User: The target is a TfoX N-terminal domain-containing protein from Rickettsiales, possibly just one domain of it.

Target sequence: MSDSYVDYILDLLSPYGNITAKRMFGGHGIYKDSVIIALIINEELYFKADGTNKEQYEKLGSSPFIYEAKGKPVVISYWQVPLEILEDTSKLPVWMEQSFEISLKILQEKNRKKKL

Starting nanobody, numbered sequentially: EVQLVESGGGLVEAGGSLRLSCVASGLTFSISRMAWFRQVPGQEREFVSHIDLISDSTYYADSVKGRFTISRDNAKNAMYLQMNELKPDDTAVYYCAAIDLDDVDGSNPFFYQFWGQGTQVTVSS

Predicted structure:
Amino acid sequence: MSDSYVDYILDLLSPYGNITAKRMFGGHGIYKDSVIIALIINEELYFKADGTNKEQYEKLGSSPFIYEAKGKPVVISYWQVPLEILEDTSKLPVWMEQSFEISLKILQEKNRKKKL
Amino acid sequence: EVQLVESGGGLVEAGGSLRLSCVASGLTFSISRMAWFRQVPGQEREFVSHIDLISDSTYYADSVKGRFTISRDNAKNAMYLQMNELKPDDTAVYYCAAIDLDDVDGSNPFFYQFWGQGTQVTVSS
């Protein structure tokens, strides 16, 4: 499958690491070095964020992805990348690296718990 | 590459039992959850059960709770669904699925990245 938006994002992020995409049922997951860092849903890019960096998204009017499950909204920790950041080659890699660090810490903790 | 293969489906009379198997290859340490979904033609995929590969916590859809049991065998890279007291309403194609996202609803097929080809379960009345 070729998705022009997914290809565009891969090209845009590829200078900053080994970036790949994998289909999921509702969109695509975006990975750096096999660590999930972003989602693409409906031609929108969402970066992984948490309490350490979500304020920068809020200040630019961004919001997390929200979907409906069983009639209730569910908020996930992936935030829309503002266009001004997506188009800024000096800021984009910084925001992406923050997402990588957040996801890497989560993955490392998972590995420690799985050592049974 | 993660690959999932289901087996164990078939035709069974109401009240009977079946055990579904899902054999996985290429699982990475990033995979945190595996699940069973089912689908009737013309309907969306319905959550059946999932198991968290870190905590071994299990979850079931209300419609199968008490009748179905999910389990796994790490040595065989396999997940199982024991289905007891089967009803005609359980007739569907059953899918094994896996996900490497942590903070999403495990009952929502939207986030599952890896899927098997499915195995047909038919429960006659």

How does the nanobody sit?

Expert: Mostly through CDR3, which lies across the target's Met24 to Gly26 loop and strand residues including Tyr31, Ile36, Lys48 and Tyr67. CDR1 and CDR2 meet the target helix bearing Lys110 and Lys114, while framework Arg45 and Trp115 rest against the target's Phe25. Every structure and every effect of a swap here is inferred by computation, not measured.

User: Call the best design so far the template. In CDR1, Phe29 touches target Asn111 and Lys114, and Ile31 grazes Lys114; CDR2's Ile54 lies against target Lys110, Lys113 and Lys114. If F29E/I31D/I54Q were the only difference, would predicted binding remain the same?

Expert: No, it would decrease, and the mutant has no reliable placement. Acids might seem suited to lysines, but losing three hydrophobic side chains may outweigh any attraction.

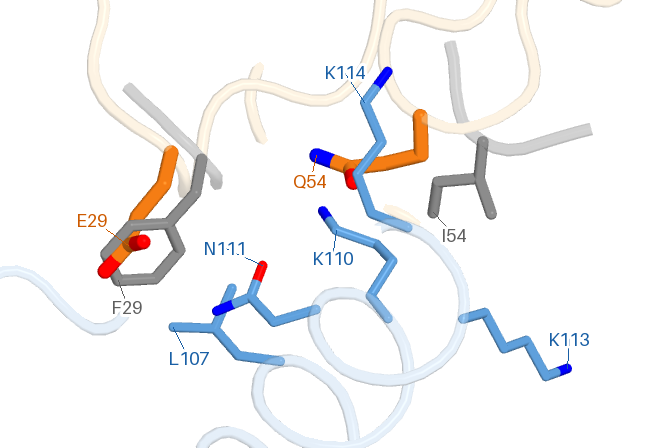
I54Q and F29E near target Lys110, Asn111 and Lys114, with old side chains gray, new ones orange and target residues blue. In every panel, a dashed line is a polar contact in that particular model; the text counts only contacts that most of the models share.

User: CDR2's Leu53 brushes target Lys114. CDR3's Phe110 contacts target Gly26, Ile41 and Phe65. Which direction does predicted binding move with L53Y/F110W?

Expert: Nowhere; it stays about flat. Tyr53 finds no lasting partner. Trp110 keeps the backbone bond to Gly26 and the Phe65 contact but loses Ile41, suggesting room for another large hydrophobe. The template stays.

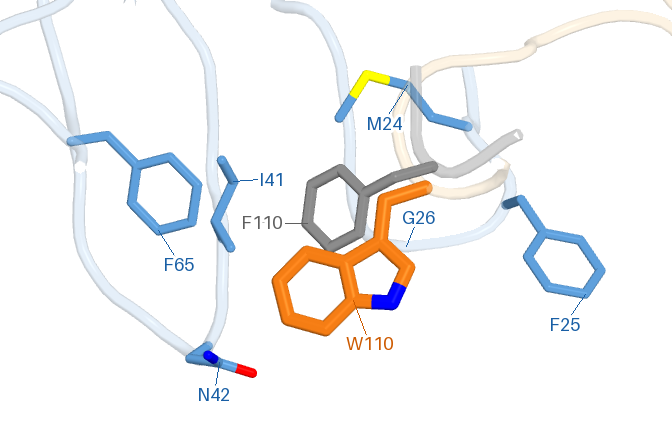
F110W with target Gly26, Ile41 and Phe65.

User: Besides Phe29 on the target helix, CDR3 has Pro109 against target Phe25, and Ser107 without a steady partner. Does F29W/S107D/P109N strengthen modelled binding?

Expert: No, it gets far weaker, with no convincing docking. Polar asparagine may suit Phe25 poorly, though any of the three swaps could be responsible.

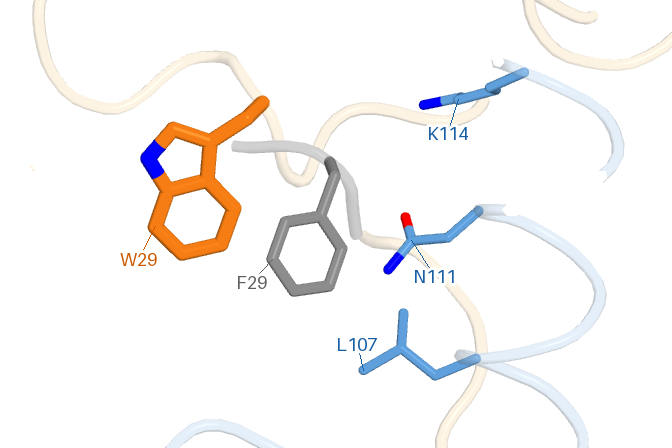
F29W, overlaid on the template's pose, near target Leu107, Asn111 and Lys114.

User: Ile31 grazes target Lys114, and CDR3's Phe111 sits against target Tyr67 and Ile76. Claim: I31Y/F111L is a better predicted binder. Agree or disagree?

Expert: Disagree; it's about equal, and isn't kept. The binder's new Tyr31 remains peripheral, and Leu111 reaches the same two partners, so an aromatic ring seems optional there. Elsewhere, CDR3 gains some packing while Asp100 loses its hydrogen bond to the target's Tyr31.

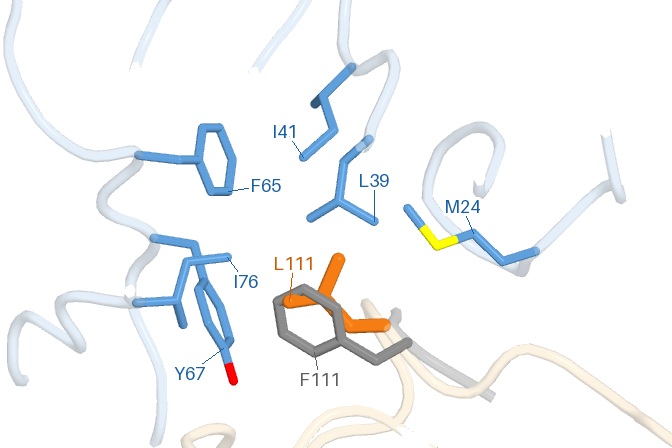
F111L with target Tyr67 and Ile76.

User: With only I31L, at that light contact with target Lys114, is the nanobody expected to hold on as well as before?

Expert: Yes, just as well. Leu31 makes a backbone hydrogen bond to Lys114, and binder Phe111 picks up target Phe65, without clear benefit. This edge position appears tolerant; the template is unchanged.

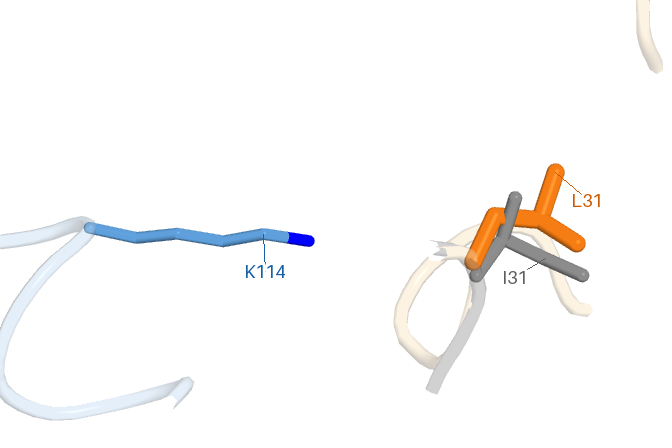
I31L beside target Lys114.

User: CDR3's Tyr112 pairs backbone to backbone with target Phe25. If Y112E were the only difference, would predicted binding remain the same?

Expert: No, it would fall sharply, leaving no dependable complex. Glutamate could make the same backbone bond, so that contact doesn't explain it. Perhaps the ring supports CDR3's shape, or a charge is unwelcome here.

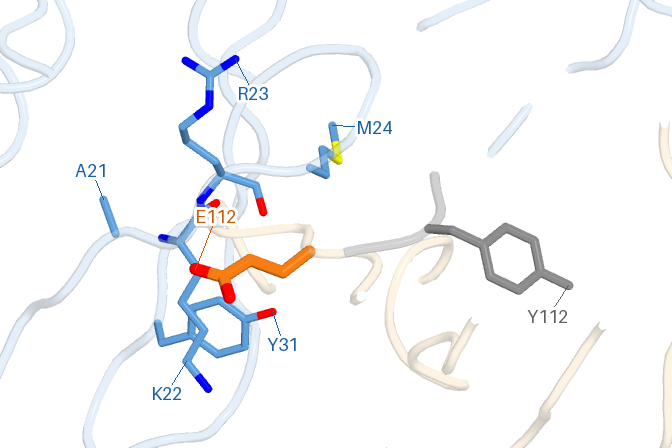
Y112E, overlaid on the template's pose, near target Lys22, Arg23 and Met24.

User: Phe29 leans on target Asn111 and has a backbone bond to Lys114. Which way does computed binding move with F29Q?

Expert: It stays about level, so the template stands. Gln29 keeps the backbone bond and gives up the Asn111 packing, suggesting the ring is dispensable. CDR3 gains some packing, but its Asp103 loses a salt bridge to target Lys48.

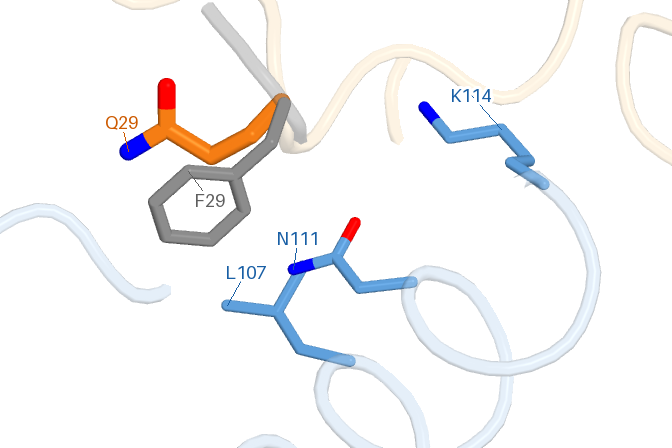
F29Q near target Asn111 and Lys114.

User: In CDR3, Asp100 hydrogen-bonds to target Tyr31, Leu101 nestles against target Ile36 and Leu39, and Phe114 skims target Lys22. Does D100M/L101D/F114D strengthen predicted binding?

Expert: No, it becomes much weaker, and the placement is uncertain. A charge facing Ile36 and Leu39 is plausibly costly, and methionine can't replace aspartate's hydrogen bonding, but neither effect is isolated.

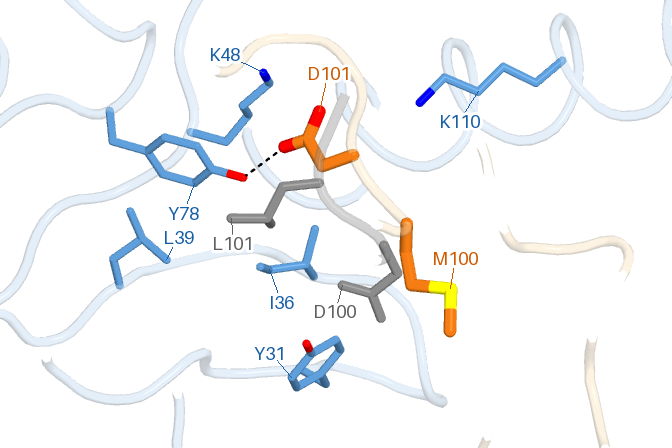
L101D and D100M with target Tyr31, Ile36 and Leu39.

User: Phe110 covers target Gly26, Ile41 and Phe65. Claim: F110S is a better predicted binder. Agree?

Expert: Disagree; it comes out far worse, without a trustworthy pose. Since the tryptophan mutant held up, serine is probably too small and polar to cover this hydrophobic patch.

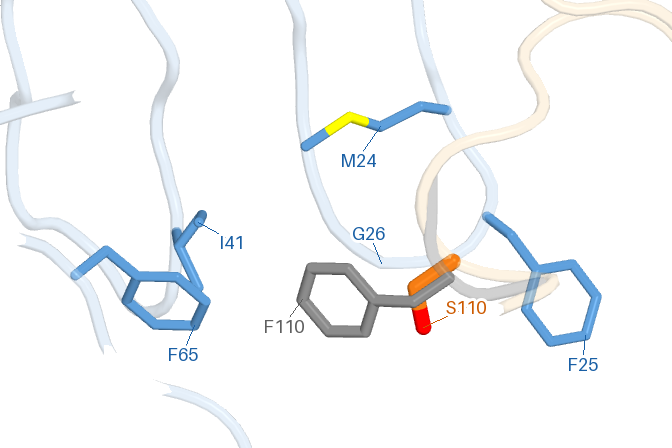
F110S, overlaid on the template's pose, with target Gly26, Ile41 and Phe65.

User: CDR3's Asp105 rests on target Tyr67 and makes a backbone hydrogen bond with it. Is D105A expected to hold on as well?

Expert: No, less well, and its position becomes unclear. Aspartate's side chain may help seat the loop against Tyr67 in a way that a methyl group cannot.

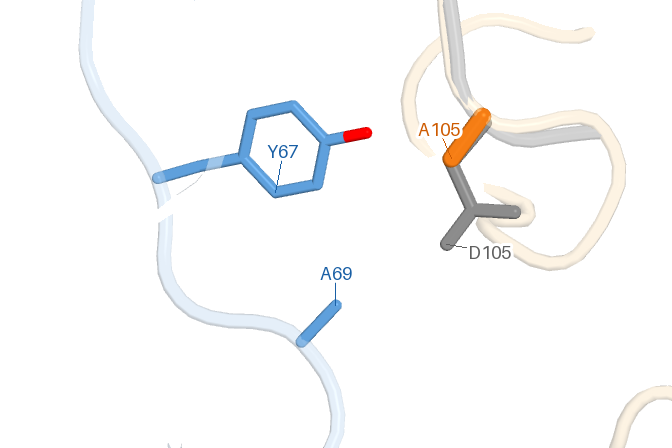
D105A near target Tyr67 and Ala69.

User: Take Phe29 at target Asn111, Asp105 at Tyr67 and Phe114 skimming Lys22. If F29L/D105G/F114H were the only difference, would modelled binding remain the same?

Expert: No, it would decrease, again without a settled pose. Losing Asp105 is a reasonable suspect, given the alanine result, though the other swaps may contribute.

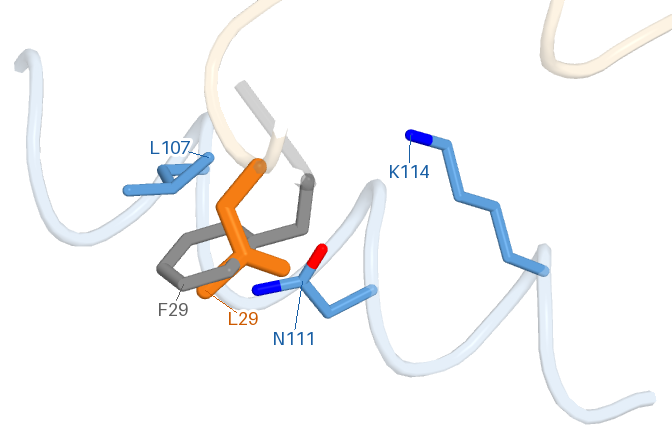
F29L near target Leu107, Asn111 and Lys114.

User: CDR1's Ser30 has a backbone bond with target Lys110, and Tyr112 has one with target Phe25. Where does predicted binding go with S30V/Y112E?

Expert: Steeply downward, with no credible docking. Y112E does that alone, so all this shows of Val30 is that it offers no rescue.

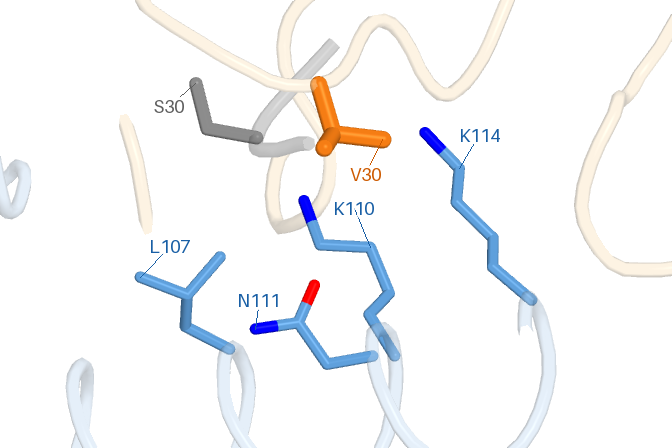
S30V, overlaid on the template's pose, near target Leu107 and Lys110.

User: CDR2's Ser55 has no steady partner. CDR3's Asp102 touches target Ile106 and forms a salt bridge with Lys110, while Phe110 covers target Ile41 and Phe65. Does S55D/D102I/F110M strengthen predicted binding?

Expert: Yes, it strengthens it, and this mutant becomes the template. Ile102 trades the salt bridge for packing against target Ile36, Ser103 and Ile106, plus a backbone bond to Tyr78. Met110 retains Ile41 and Phe65 and pairs its backbone with both Phe25 and Gly26 of the target. Asp55 makes no lasting contact. A better hydrophobic fit in CDR3 is the likely reason, but no single swap can be credited.

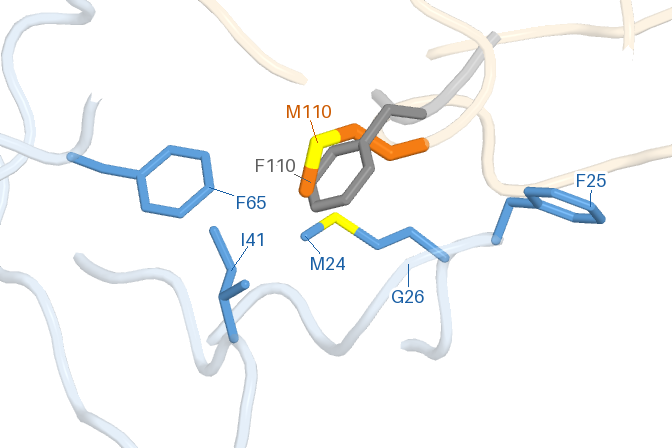
F110M with target Phe25, Gly26, Ile41 and Phe65.

User: In this template, CDR3's Asp103 forms a salt bridge with target Lys48. Claim: D103N is a better predicted binder. Agree or disagree?

Expert: Disagree; it's worse. Asn103 still touches Lys48 and reaches target Ile106, but the salt bridge is gone, and a new one between binder Asp52 and target Lys110 doesn't compensate. The two side chains are similar in size, so charge probably matters.

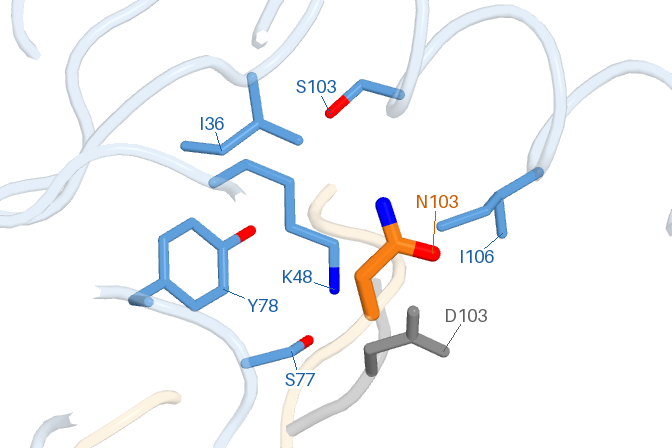
D103N with target Lys48 and Ile106.

User: Pro109 now only brushes target Phe25. CDR3's Gln113 lies on target Met24 and hydrogen-bonds to Tyr31. Is P109L/Q113Y expected to hold on as well?

Expert: No, much less well, and no reliable pose emerges. Tyrosine may be too bulky for glutamine's place and disrupt its hydrogen bond, though this pair alone can't assign blame.

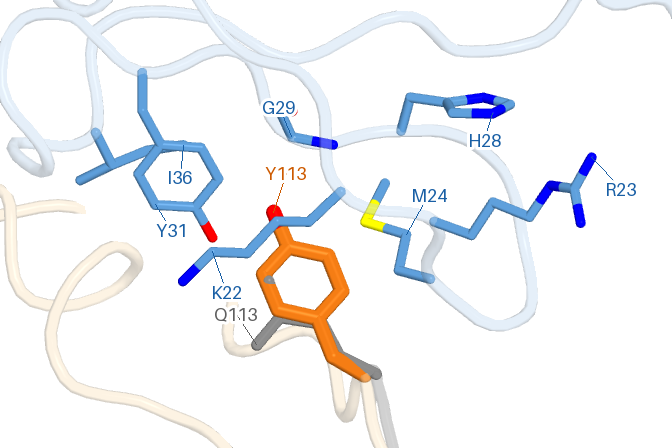
Q113Y, overlaid on the template's pose, near target Met24 and Tyr31.

User: If P109L, at that slight contact with target Phe25, were the only difference, would predicted binding remain the same?

Expert: No, it would increase, so Leu109 joins the template. It packs against Phe25, its longer hydrophobic side chain presumably covering the ring better. That points to Q113Y as the trouble in the previous pair.

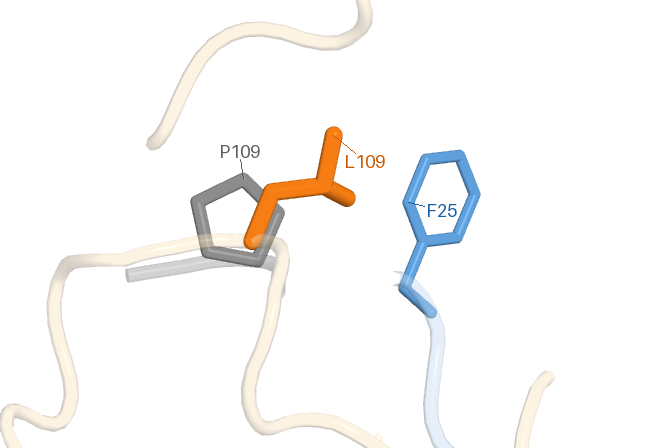
P109L beside target Phe25.

User: Phe29 now touches target Leu107, Asn111 and Lys114, and Ile54 touches Lys114. Which direction does computed binding move with F29S/I54V?

Expert: Upward, and both swaps enter the template. Ser29 only grazes Asn111 and Lys114, while Val54 lies against target Lys110 as well as Lys114. Smaller side chains may let the loops settle against the helix, but the contacts don't clearly explain the gain.

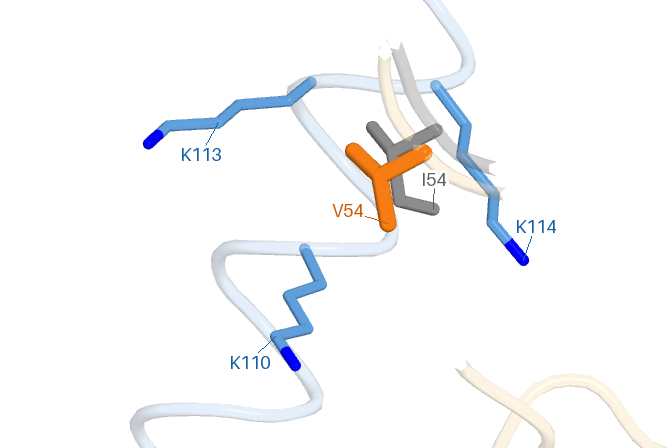
I54V with target Lys110, Lys113 and Lys114.

User: Ile102 now sits among target Ile36, Lys48, Ser103, Ile106 and Leu107, and Phe111 against target Met24, Tyr67 and Ile76. Does I102G/F111Y strengthen predicted binding?

Expert: No, it gets far weaker, with no convincing placement. Glycine would vacate a well-packed site and loosen the loop, while tyrosine adds a hydroxyl in largely hydrophobic surroundings. Either could be at fault.

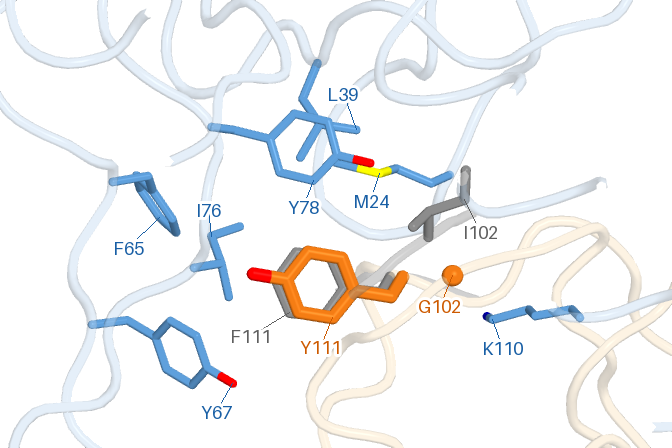
I102G and F111Y, overlaid on the template's pose, with target Met24, Tyr67, Ile76 and Tyr78.

User: Which design comes out best overall?

Expert: The template carrying F29S/I54V/S55D/D102I/P109L/F110M. It is predicted to bind far better than the starting nanobody, with a confidently modelled interface.

Final sequence: EVQLVESGGGLVEAGGSLRLSCVASGLTSSISRMAWFRQVPGQEREFVSHIDLVDDSTYYADSVKGRFTISRDNAKNAMYLQMNELKPDDTAVYYCAAIDLIDVDGSNLMFYQFWGQGTQVTVSS

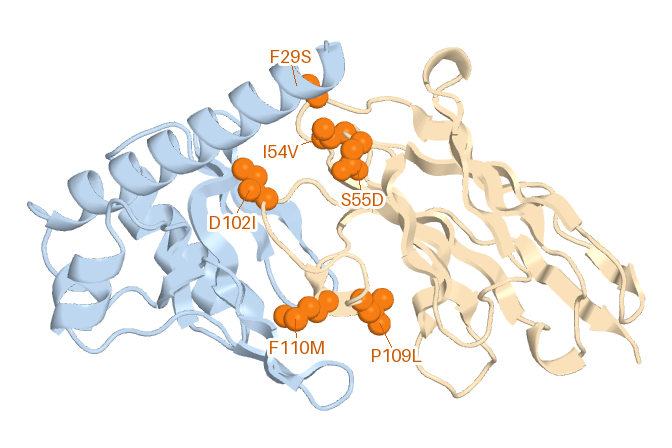
The whole final complex, with the target pale blue, the binder pale orange and side chains that differ from the start as orange spheres.

User: What does this target want from a binder?

Expert: The predictions favor a CDR3 rich in hydrophobic side chains: leucine at 109 against target Phe25, a sizeable one such as methionine at 110 over target Ile41 and Phe65, and phenylalanine or leucine at 111 against target Tyr67 and Ile76. The best design also sets Leu101 and Ile102 around target Ile36, though neither is tested alone.

They also favor keeping particular polar partners: binder Asp103 for target Lys48, Asp105 for target Tyr67, and probably Gln113 for target Tyr31. Binder Tyr112, whose backbone pairs with target Phe25, is best retained. CDR1 and CDR2 look more forgiving, with small residues at 29 and 54 favored as a pair.

The predictions argue against serine at binder position 110, glutamate at 112, alanine at 105 and neutralizing Asp103. Less certainly, they discourage a bulky ring at 113, a charge at 101 and glycine at 102.